# Substitutions in a nanobody designed against yeast YDL144C

The starting design was a 116-residue nanobody (VHH), modelled against a patch of helices and loops on YDL144C, an uncharacterized protein from Saccharomyces cerevisiae.

Target sequence: MSRILVIGAGGVGVITALSLWLKKESDVSLVVRSDYDRVLKHGYTIESCDYGRLEGWRPHHIYSSVEDAASAADNQGYNYIVVTTKNIIDGPVNSRVSNIIRPVLEKNKELHGPQLTTHILLVQNGIDIEKEIWAEFPREQYRYTVLSGIQLIGSTKIGSGHISQVGQDHLSCGAFDPQDAAAIQAANDFVRMYSNEGQNFVEFDPRVRYSRWKKLLYNAAINTSTALVGLDVPRCLEFGVNKKSTEIEVFHPAMREIIAIAASEGIIIEEEFITMFTEITRKKVFKPSMCVDCEKGQLMELEVILGNPIRIAKRNGVATPTLSILYNLLVLVQAKLKERKGLLKFDEKTATLVDE

Starting nanobody: QLQLVESGGGLVQAGGSLRLSCTASGSTEAMGWFRQGPGKEREFVAVISGSGGKTYYVDSVKGRFTISRDNAKNTLYLQMNSLKSEDTAVYYCAARGWEGWSFDYWGKGTRVTVSS

Structure prediction before any mutation:
Amino acid sequence: MSRILVIGAGGVGVITALSLWLKKESDVSLVVRSDYDRVLKHGYTIESCDYGRLEGWRPHHIYSSVEDAASAADNQGYNYIVVTTKNIIDGPVNSRVSNIIRPVLEKNKELHGPQLTTHILLVQNGIDIEKEIWAEFPREQYRYTVLSGIQLIGSTKIGSGHISQVGQDHLSCGAFDPQDAAAIQAANDFVRMYSNEGQNFVEFDPRVRYSRWKKLLYNAAINTSTALVGLDVPRCLEFGVNKKSTEIEVFHPAMREIIAIAASEGIIIEEEFITMFTEITRKKVFKPSMCVDCEKGQLMELEVILGNPIRIAKRNGVATPTLSILYNLLVLVQAKLKERKGLLKFDEKTATLVDE
Amino acid sequence: QLQLVESGGGLVQAGGSLRLSCTASGSTEAMGWFRQGPGKEREFVAVISGSGGKTYYVDSVKGRFTISRDNAKNTLYLQMNSLKSEDTAVYYCAARGWEGWSFDYWGKGTRVTVSS
């Protein structure tokens, strides 16, 4: 029976834990931060289009921190670490994925040495998200694999301990390193453990880099634009000049630039996806996740969605005029959010940032 | 260790044509062409999928350049037509050895000079 630690208790993380728990093949632990006391006492209320209504639900274990999960007296080492948190690489160092998972990797190594391979499943947006893990945890010193989870789900925390899932769960899971047999096996095992036949859709992804670059068409063009202006997708499209300028002058050029960058990395994405992603949410009055994060005063996944592809483009000699404008304006929005959170200080007397 | 060897570079007049070849020492996934003009940074030009069924070109060469491959010979081609002075560069062959990897293998390049 696999021991699974899910890190992040937003809409995605709670439904991930629920799906694994329902399958009855895993020992499921969830790190619950701000809602810990509420969930400890009353459990979750979940309204799910896939799994029905649950009241008072908990996974097998809950913890208030990753450190508590790692130091628990009955911890026998986690086989899987499922990371569903936002990946804010320009945020506080303690919010970086490598620092979040380090207590668990260190404890697994202490308990089992080389005998336990830890499978790190990143259910996060963006590209090059695995590279921090490889850089911070040399494979000479740590036994692990890195897996990719691309989840398309309409699941939201609508109150303390209350989750609403209105969109069917679709998870694609695969190995970042396609030559790593242990990672491929672990991804297939996770697909099996996550699958609730007829209630969700989960598949093995043999081409995780392709899948992440393809999803980036939507994230880099639409999530970013909506976050910048604070509008849902239909409003962005209808408010454009002649109801056309947003898609013609912003969305499509940004998506073409992503296609060019992916191509410069040897990944060919079909141009018909530009139309598909433009149309998929045209009639859905909702705000994409980056827009929602910004409105909640939370930092955005800016670097993994825009920064990383722009750096690849510069390295490969690919022009990104649309993405660069979006990125530089969102850097200012991110700085505003950081200032409000006390993570950035501006000295108004000198009109300069305070040095650290 | 995969090795890539380019050939076919040379001097050509503007409006002319030239065909570059790149022979790989073994089978590859995607293959592509990059180029570096005088005093410039290397830039992406075109890519072809491992099967040869899909291609992509940067706008500056679209319609003028054709990328192709012969997997039986492990050889990549770039047919360059309607050449312009701005096409003057050292052209590099690049290959991805396994699915999911970046372009990790590179040739030493072949020089193309377009005179007016």

Every structure and effect described here was computed, and none was measured. Numbering runs sequentially along each chain and follows no antibody scheme.

Much of the contact came from the nanobody's framework face. Its Phe44, Val47 and Tyr56 gathered around the target helix bearing Ala263, and Phe44 also formed a backbone hydrogen bond with target Asn316. Binder Lys54 made a salt bridge with target Glu270, while binder Ala30, Arg96 and Phe103 met target Gly266. The third binding loop, CDR3, reached across to target Gln179 and Arg209. This design served as the first reference.

## Candidate 1: tryptophan 98 to tyrosine, serine 102 to tyrosine

Predicted binding was far weaker. Binder Trp98 had rested against target Gln179, whereas Tyr98 made a backbone hydrogen bond to it. Binder Ser102 had only grazed target Arg209 and Glu265, but Tyr102 pressed against target Lys131 and Arg209. Binder Arg96 also lost its hydrogen bond to the target's Gly266 backbone. The added bulk may have displaced CDR3, though the substitutions were not tested separately. Neither was kept.

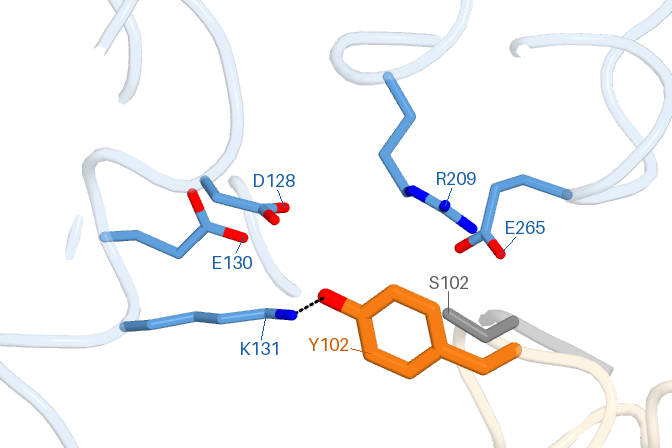
Serine 102 to tyrosine, with the old side chain gray, the new one orange and target residues, including Lys131, Arg209 and Glu265, blue. Throughout, dashed lines are the polar contacts of just the one model drawn; a bond that most other predictions lack is treated as absent in the text.

## Candidate 2: tryptophan 98 to tyrosine, glutamate 99 to proline

Computed binding went up, making this the reference. Binder Tyr98 touched target Gln179 more lightly than the tryptophan had. Binder Glu99 had merely brushed target Pro178, while Pro99 settled against Gln179. Stiffening the loop or removing a negative charge near target Asp177 might have helped. Since both candidates carried Tyr98, Tyr102 became the likelier cause of the earlier loss.

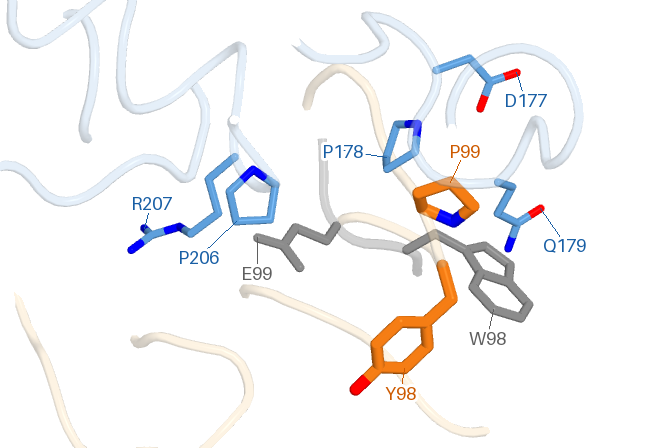
Glutamate 99 to proline and tryptophan 98 to tyrosine, beside target Asp177, Pro178 and Gln179.

## Candidate 3: alanine 30 to serine, glycine 50 to aspartate, proline 99 to threonine, tryptophan 101 to arginine

Predicted affinity was higher, and all four substitutions entered the reference. Binder Ser30 kept alanine's contact with target Gly266 and added a hydrogen bond to its backbone, while binder Arg96 gained packing there. Position 50 had no lasting contact before or after. Binder Thr99 only skimmed target Asp177 and Gln179, giving up proline's closer fit. Binder Trp101 had touched target Trp134, Phe176, Asp177 and Arg209, of which Arg101 retained just Trp134.

A small hydroxyl suits exposed backbone, so Ser30 was a plausible contributor, but no substitution could be credited alone.

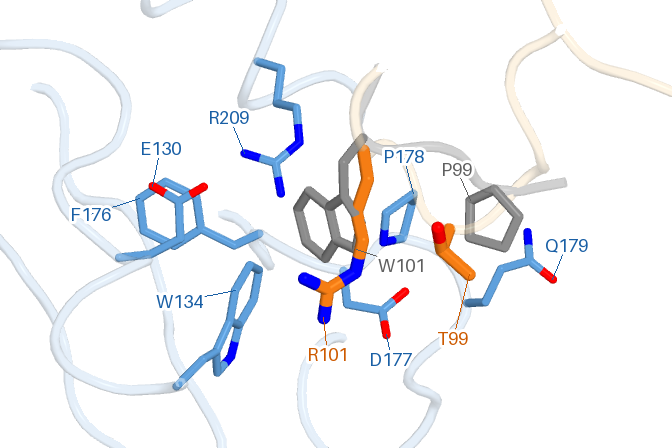
Tryptophan 101 to arginine and proline 99 to threonine, with target Trp134, Asp177, Gln179 and Arg209.

## Candidate 4: threonine 99 to glycine, glycine 100 to serine

Computed binding hardly moved, so the reference stayed. Binder position 99 remained loosely engaged, and Ser100 lacked the backbone hydrogen bond from Gly100 to target Arg209. Binder Tyr98 lost its packing with target Gln179, and binder Arg101 shifted from target Trp134 toward Lys131 and the similarly charged Arg209. A new salt bridge between binder Lys62 and target Glu271 may have offset these losses.

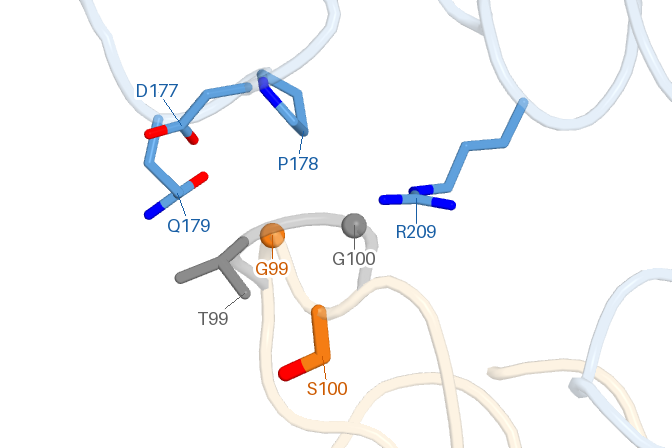
Threonine 99 to glycine and glycine 100 to serine, near target Asp177, Gln179 and Arg209.

## Candidate 5: arginine 101 to aspartate

Reversing this charge left predicted affinity about the same, and the reference kept arginine. In place of the contact with target Trp134, binder Asp101 lay against target Arg209 and made a backbone hydrogen bond to it, but also approached the negative target Glu130. Binder Tyr98 slipped off target Gln179. The patch around position 101 carried both charges, which may explain why neither sign had an advantage.

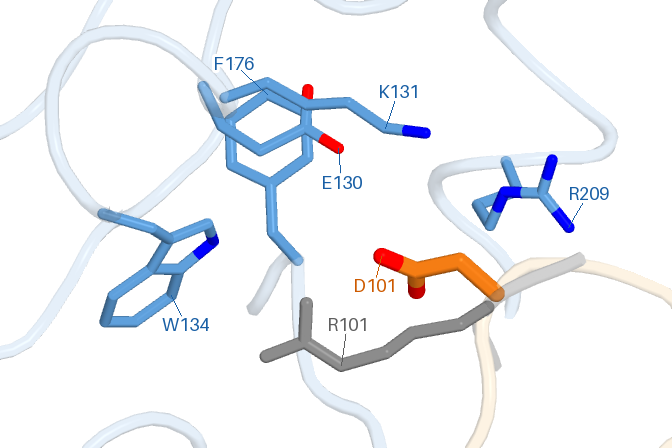
Arginine 101 to aspartate, among target Glu130, Lys131, Trp134 and Arg209.

## Candidate 6: threonine 99 to serine, phenylalanine 103 to tryptophan

This pair gave slightly weaker predicted binding and was dropped. Binder Ser99 sat as loosely as threonine had. Binder Trp103 preserved phenylalanine's contacts with target Ser264, Glu265 and Gly266 and added a hydrogen bond to the Ser264 backbone. Binder Arg96 gained one to the target's Glu265 backbone, and binder Arg101 formed a salt bridge with target Asp177. These additions did not explain the decline.

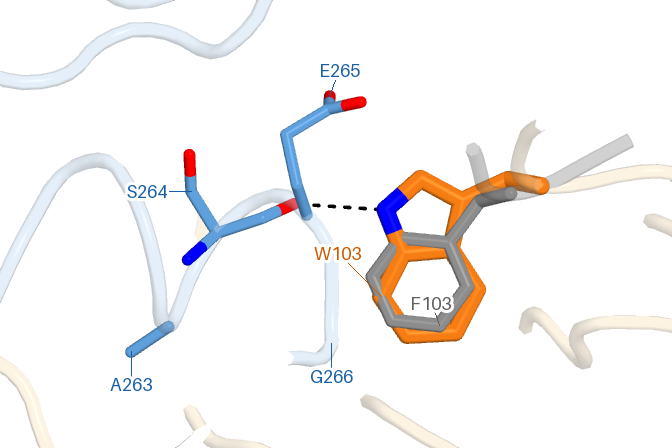
Phenylalanine 103 to tryptophan, against target Ser264, Glu265 and Gly266.

## Candidate 7: threonine 99 to serine, serine 102 to alanine

Predicted binding held level, and the reference was retained. Where threonine had made glancing contact, binder Ser99 hydrogen-bonded to target Asp177 and leaned on Gln179. Binder Ala102, like the serine before it, scarcely reached target Glu265. Binder Arg101 left target Trp134 for Lys131, gaining a salt bridge with target Asp128 but nearing the positive Arg209, so gains and costs may have cancelled.

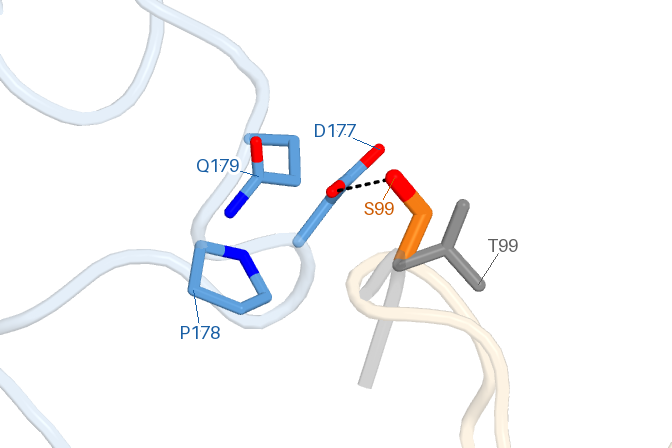
Threonine 99 to serine, beside target Asp177, Pro178 and Gln179.

## Candidate 8: serine 30 to threonine, threonine 99 to serine

There was no clear change in computed binding, and neither substitution was adopted. Binder Thr30 reproduced serine's packing and hydrogen bond at target Gly266, suggesting room for the extra methyl group. Binder Ser99 fitted more closely against target Gln179 than threonine had, this time without bonding to Asp177.

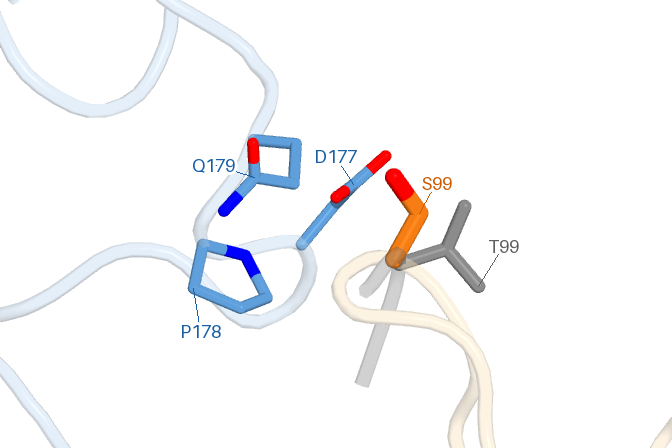
Threonine 99 to serine, with the target loop from Asp177 to Gln179.

## Candidate 9: valine 58 to isoleucine, threonine 99 to serine

Predicted affinity was slightly higher, and this became the reference. Neither valine nor isoleucine at binder position 58 held a contact with the target. Binder Ser99 replaced threonine's light touch with a hydrogen bond to target Asp177 and packing against Gln179. A hydroxyl is a natural partner for a carboxylate, but the same bond had brought no net gain in candidate 7, so the source of this small improvement was uncertain.

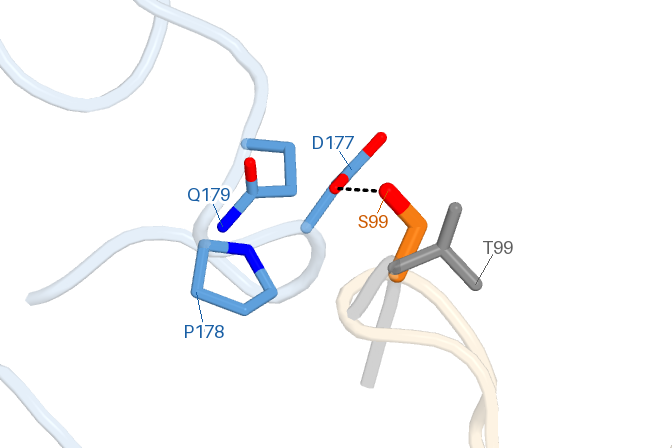
Threonine 99 to serine, shown with target Asp177, Pro178 and Gln179.

## Candidate 10: valine 47 to leucine, isoleucine 58 to valine

Computed binding went down, and the reference stood. Binder Leu47 touched the same target residues as valine, Ala263, Gly266 and Ile268, while position 58 stayed out of contact. Binder Ser30 lost packing with target Gly266, and binder Ser99 lost its bond to target Asp177. Binder Tyr98 traded packing for a backbone hydrogen bond at target Gln179, and binder Ser102 gained a hydrogen bond to target Glu265. The longer leucine may have shifted how the nanobody sat, although its effect was not isolated.

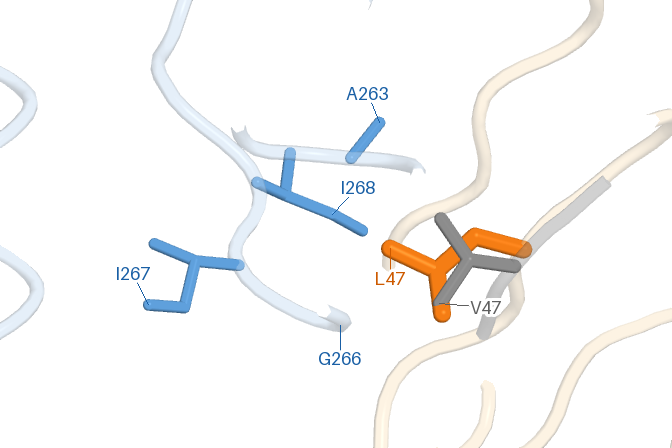
Valine 47 to leucine, facing target Ala263, Gly266 and Ile268.

## Candidate 11: isoleucine 58 to valine, alanine 95 to threonine

Lower predicted affinity ruled this pair out. Neither position had a stable target contact before or after. However, binder Arg96 lost its packing with target Gly266 and binder Ser99 its bond to target Asp177, while binder Tyr98 gained a backbone hydrogen bond to target Gln179. A branched residue at the base of CDR3 could have altered the loop indirectly, but Val58 may have contributed too.

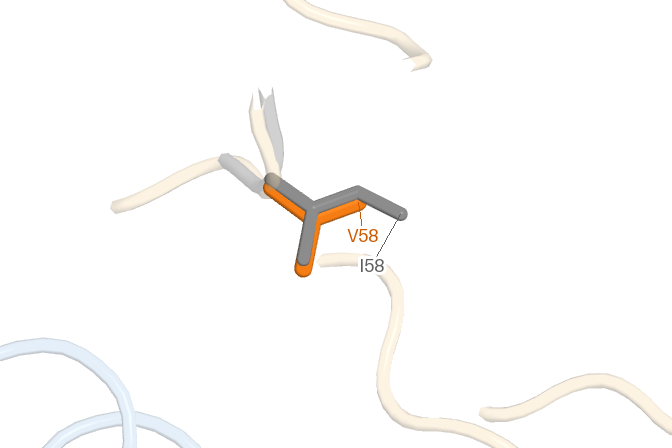
Isoleucine 58 to valine, with no target residue near enough to be drawn.

## Candidate 12: glutamate 29 to aspartate, isoleucine 58 to valine, tyrosine 98 to tryptophan

Predicted binding was essentially unchanged, leaving the reference in place. The shorter binder Asp29 lost glutamate's faint contact with target Gly266, and position 58 remained away from the target. Binder Trp98 lay against target Gln179 as tyrosine had, and binder Arg96 gained a hydrogen bond to the target's Glu265 backbone. Tolerance of Val58 here suggested that Leu47 and Thr95 had mattered more in the preceding losses.

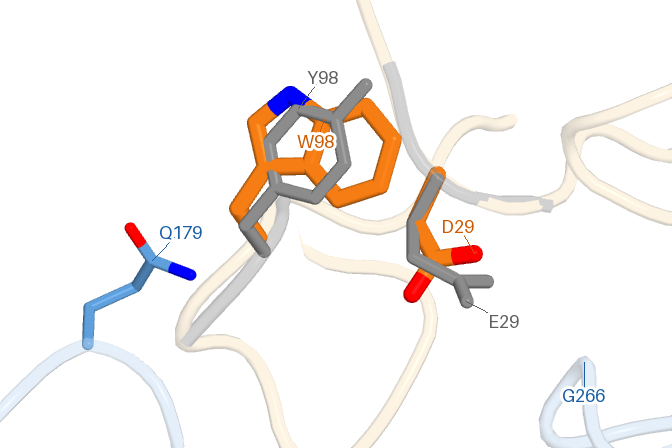
Tyrosine 98 to tryptophan and glutamate 29 to aspartate, with target Gln179 and Gly266.

## Candidate 13: tyrosine 98 to tryptophan

On its own, this substitution made no appreciable difference to predicted affinity and was not kept. Both rings rested on target Gln179, which apparently accepted either aromatic surface.

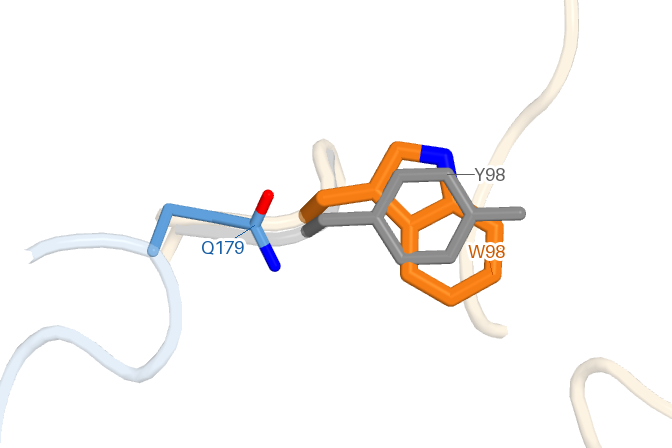
Tyrosine 98 to tryptophan, next to target Gln179.

## Candidate 14: lysine 54 to arginine, isoleucine 58 to valine, tyrosine 98 to tryptophan

Computed binding stayed about level, so the reference was unchanged. Binder Arg54 preserved lysine's salt bridge with target Glu270 and its contact with Ile268, adding packing against the former and a hydrogen bond to the latter's backbone. Binder position 58 still made no contact, and binder Trp98 again met target Gln179. Lysine may already have supplied the useful part, a positive charge on a long side chain.

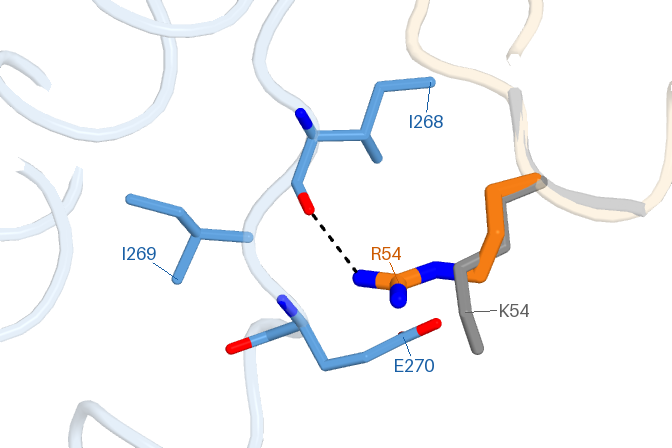
Lysine 54 to arginine, beside target Ile268, Ile269 and Glu270.

## The final design and what the predictions favored

Candidate 9 was the best overall, with far stronger predicted binding than the start. It carried alanine 30 to serine, glycine 50 to aspartate, valine 58 to isoleucine, tryptophan 98 to tyrosine, glutamate 99 to serine and tryptophan 101 to arginine.

Final nanobody: QLQLVESGGGLVQAGGSLRLSCTASGSTESMGWFRQGPGKEREFVAVISDSGGKTYYIDSVKGRFTISRDNAKNTLYLQMNSLKSEDTAVYYCAARGYSGRSFDYWGKGTRVTVSS

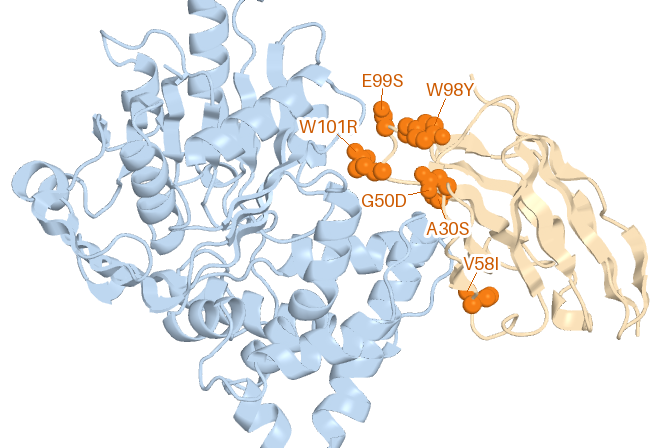
The final complex, with the target pale blue, the binder pale orange and side chains that differ from the start as orange spheres.

The confidently modelled interface rested on binder Phe44, Val47, Tyr56 and Phe103, whose aromatic or hydrophobic side chains covered the target's Ala263 helix and the loop after it. Binder Phe34 and Glu43 met target Asn316 and Gly317. Positions 34, 43, 44 and 56 were never varied, so their importance was inferred from contacts alone.

Around that core, the predictions favored a binder with a small hydroxyl residue at 30 for target Gly266, lysine or arginine at 54 for target Glu270, and tyrosine or tryptophan at 98 for target Gln179. The better designs had a small, uncharged residue at 99, while 101 accepted either charge. They disfavored designs with added bulk at binder positions 47, 95 and especially 102, and slightly at 103, although each of those substitutions came with a second one.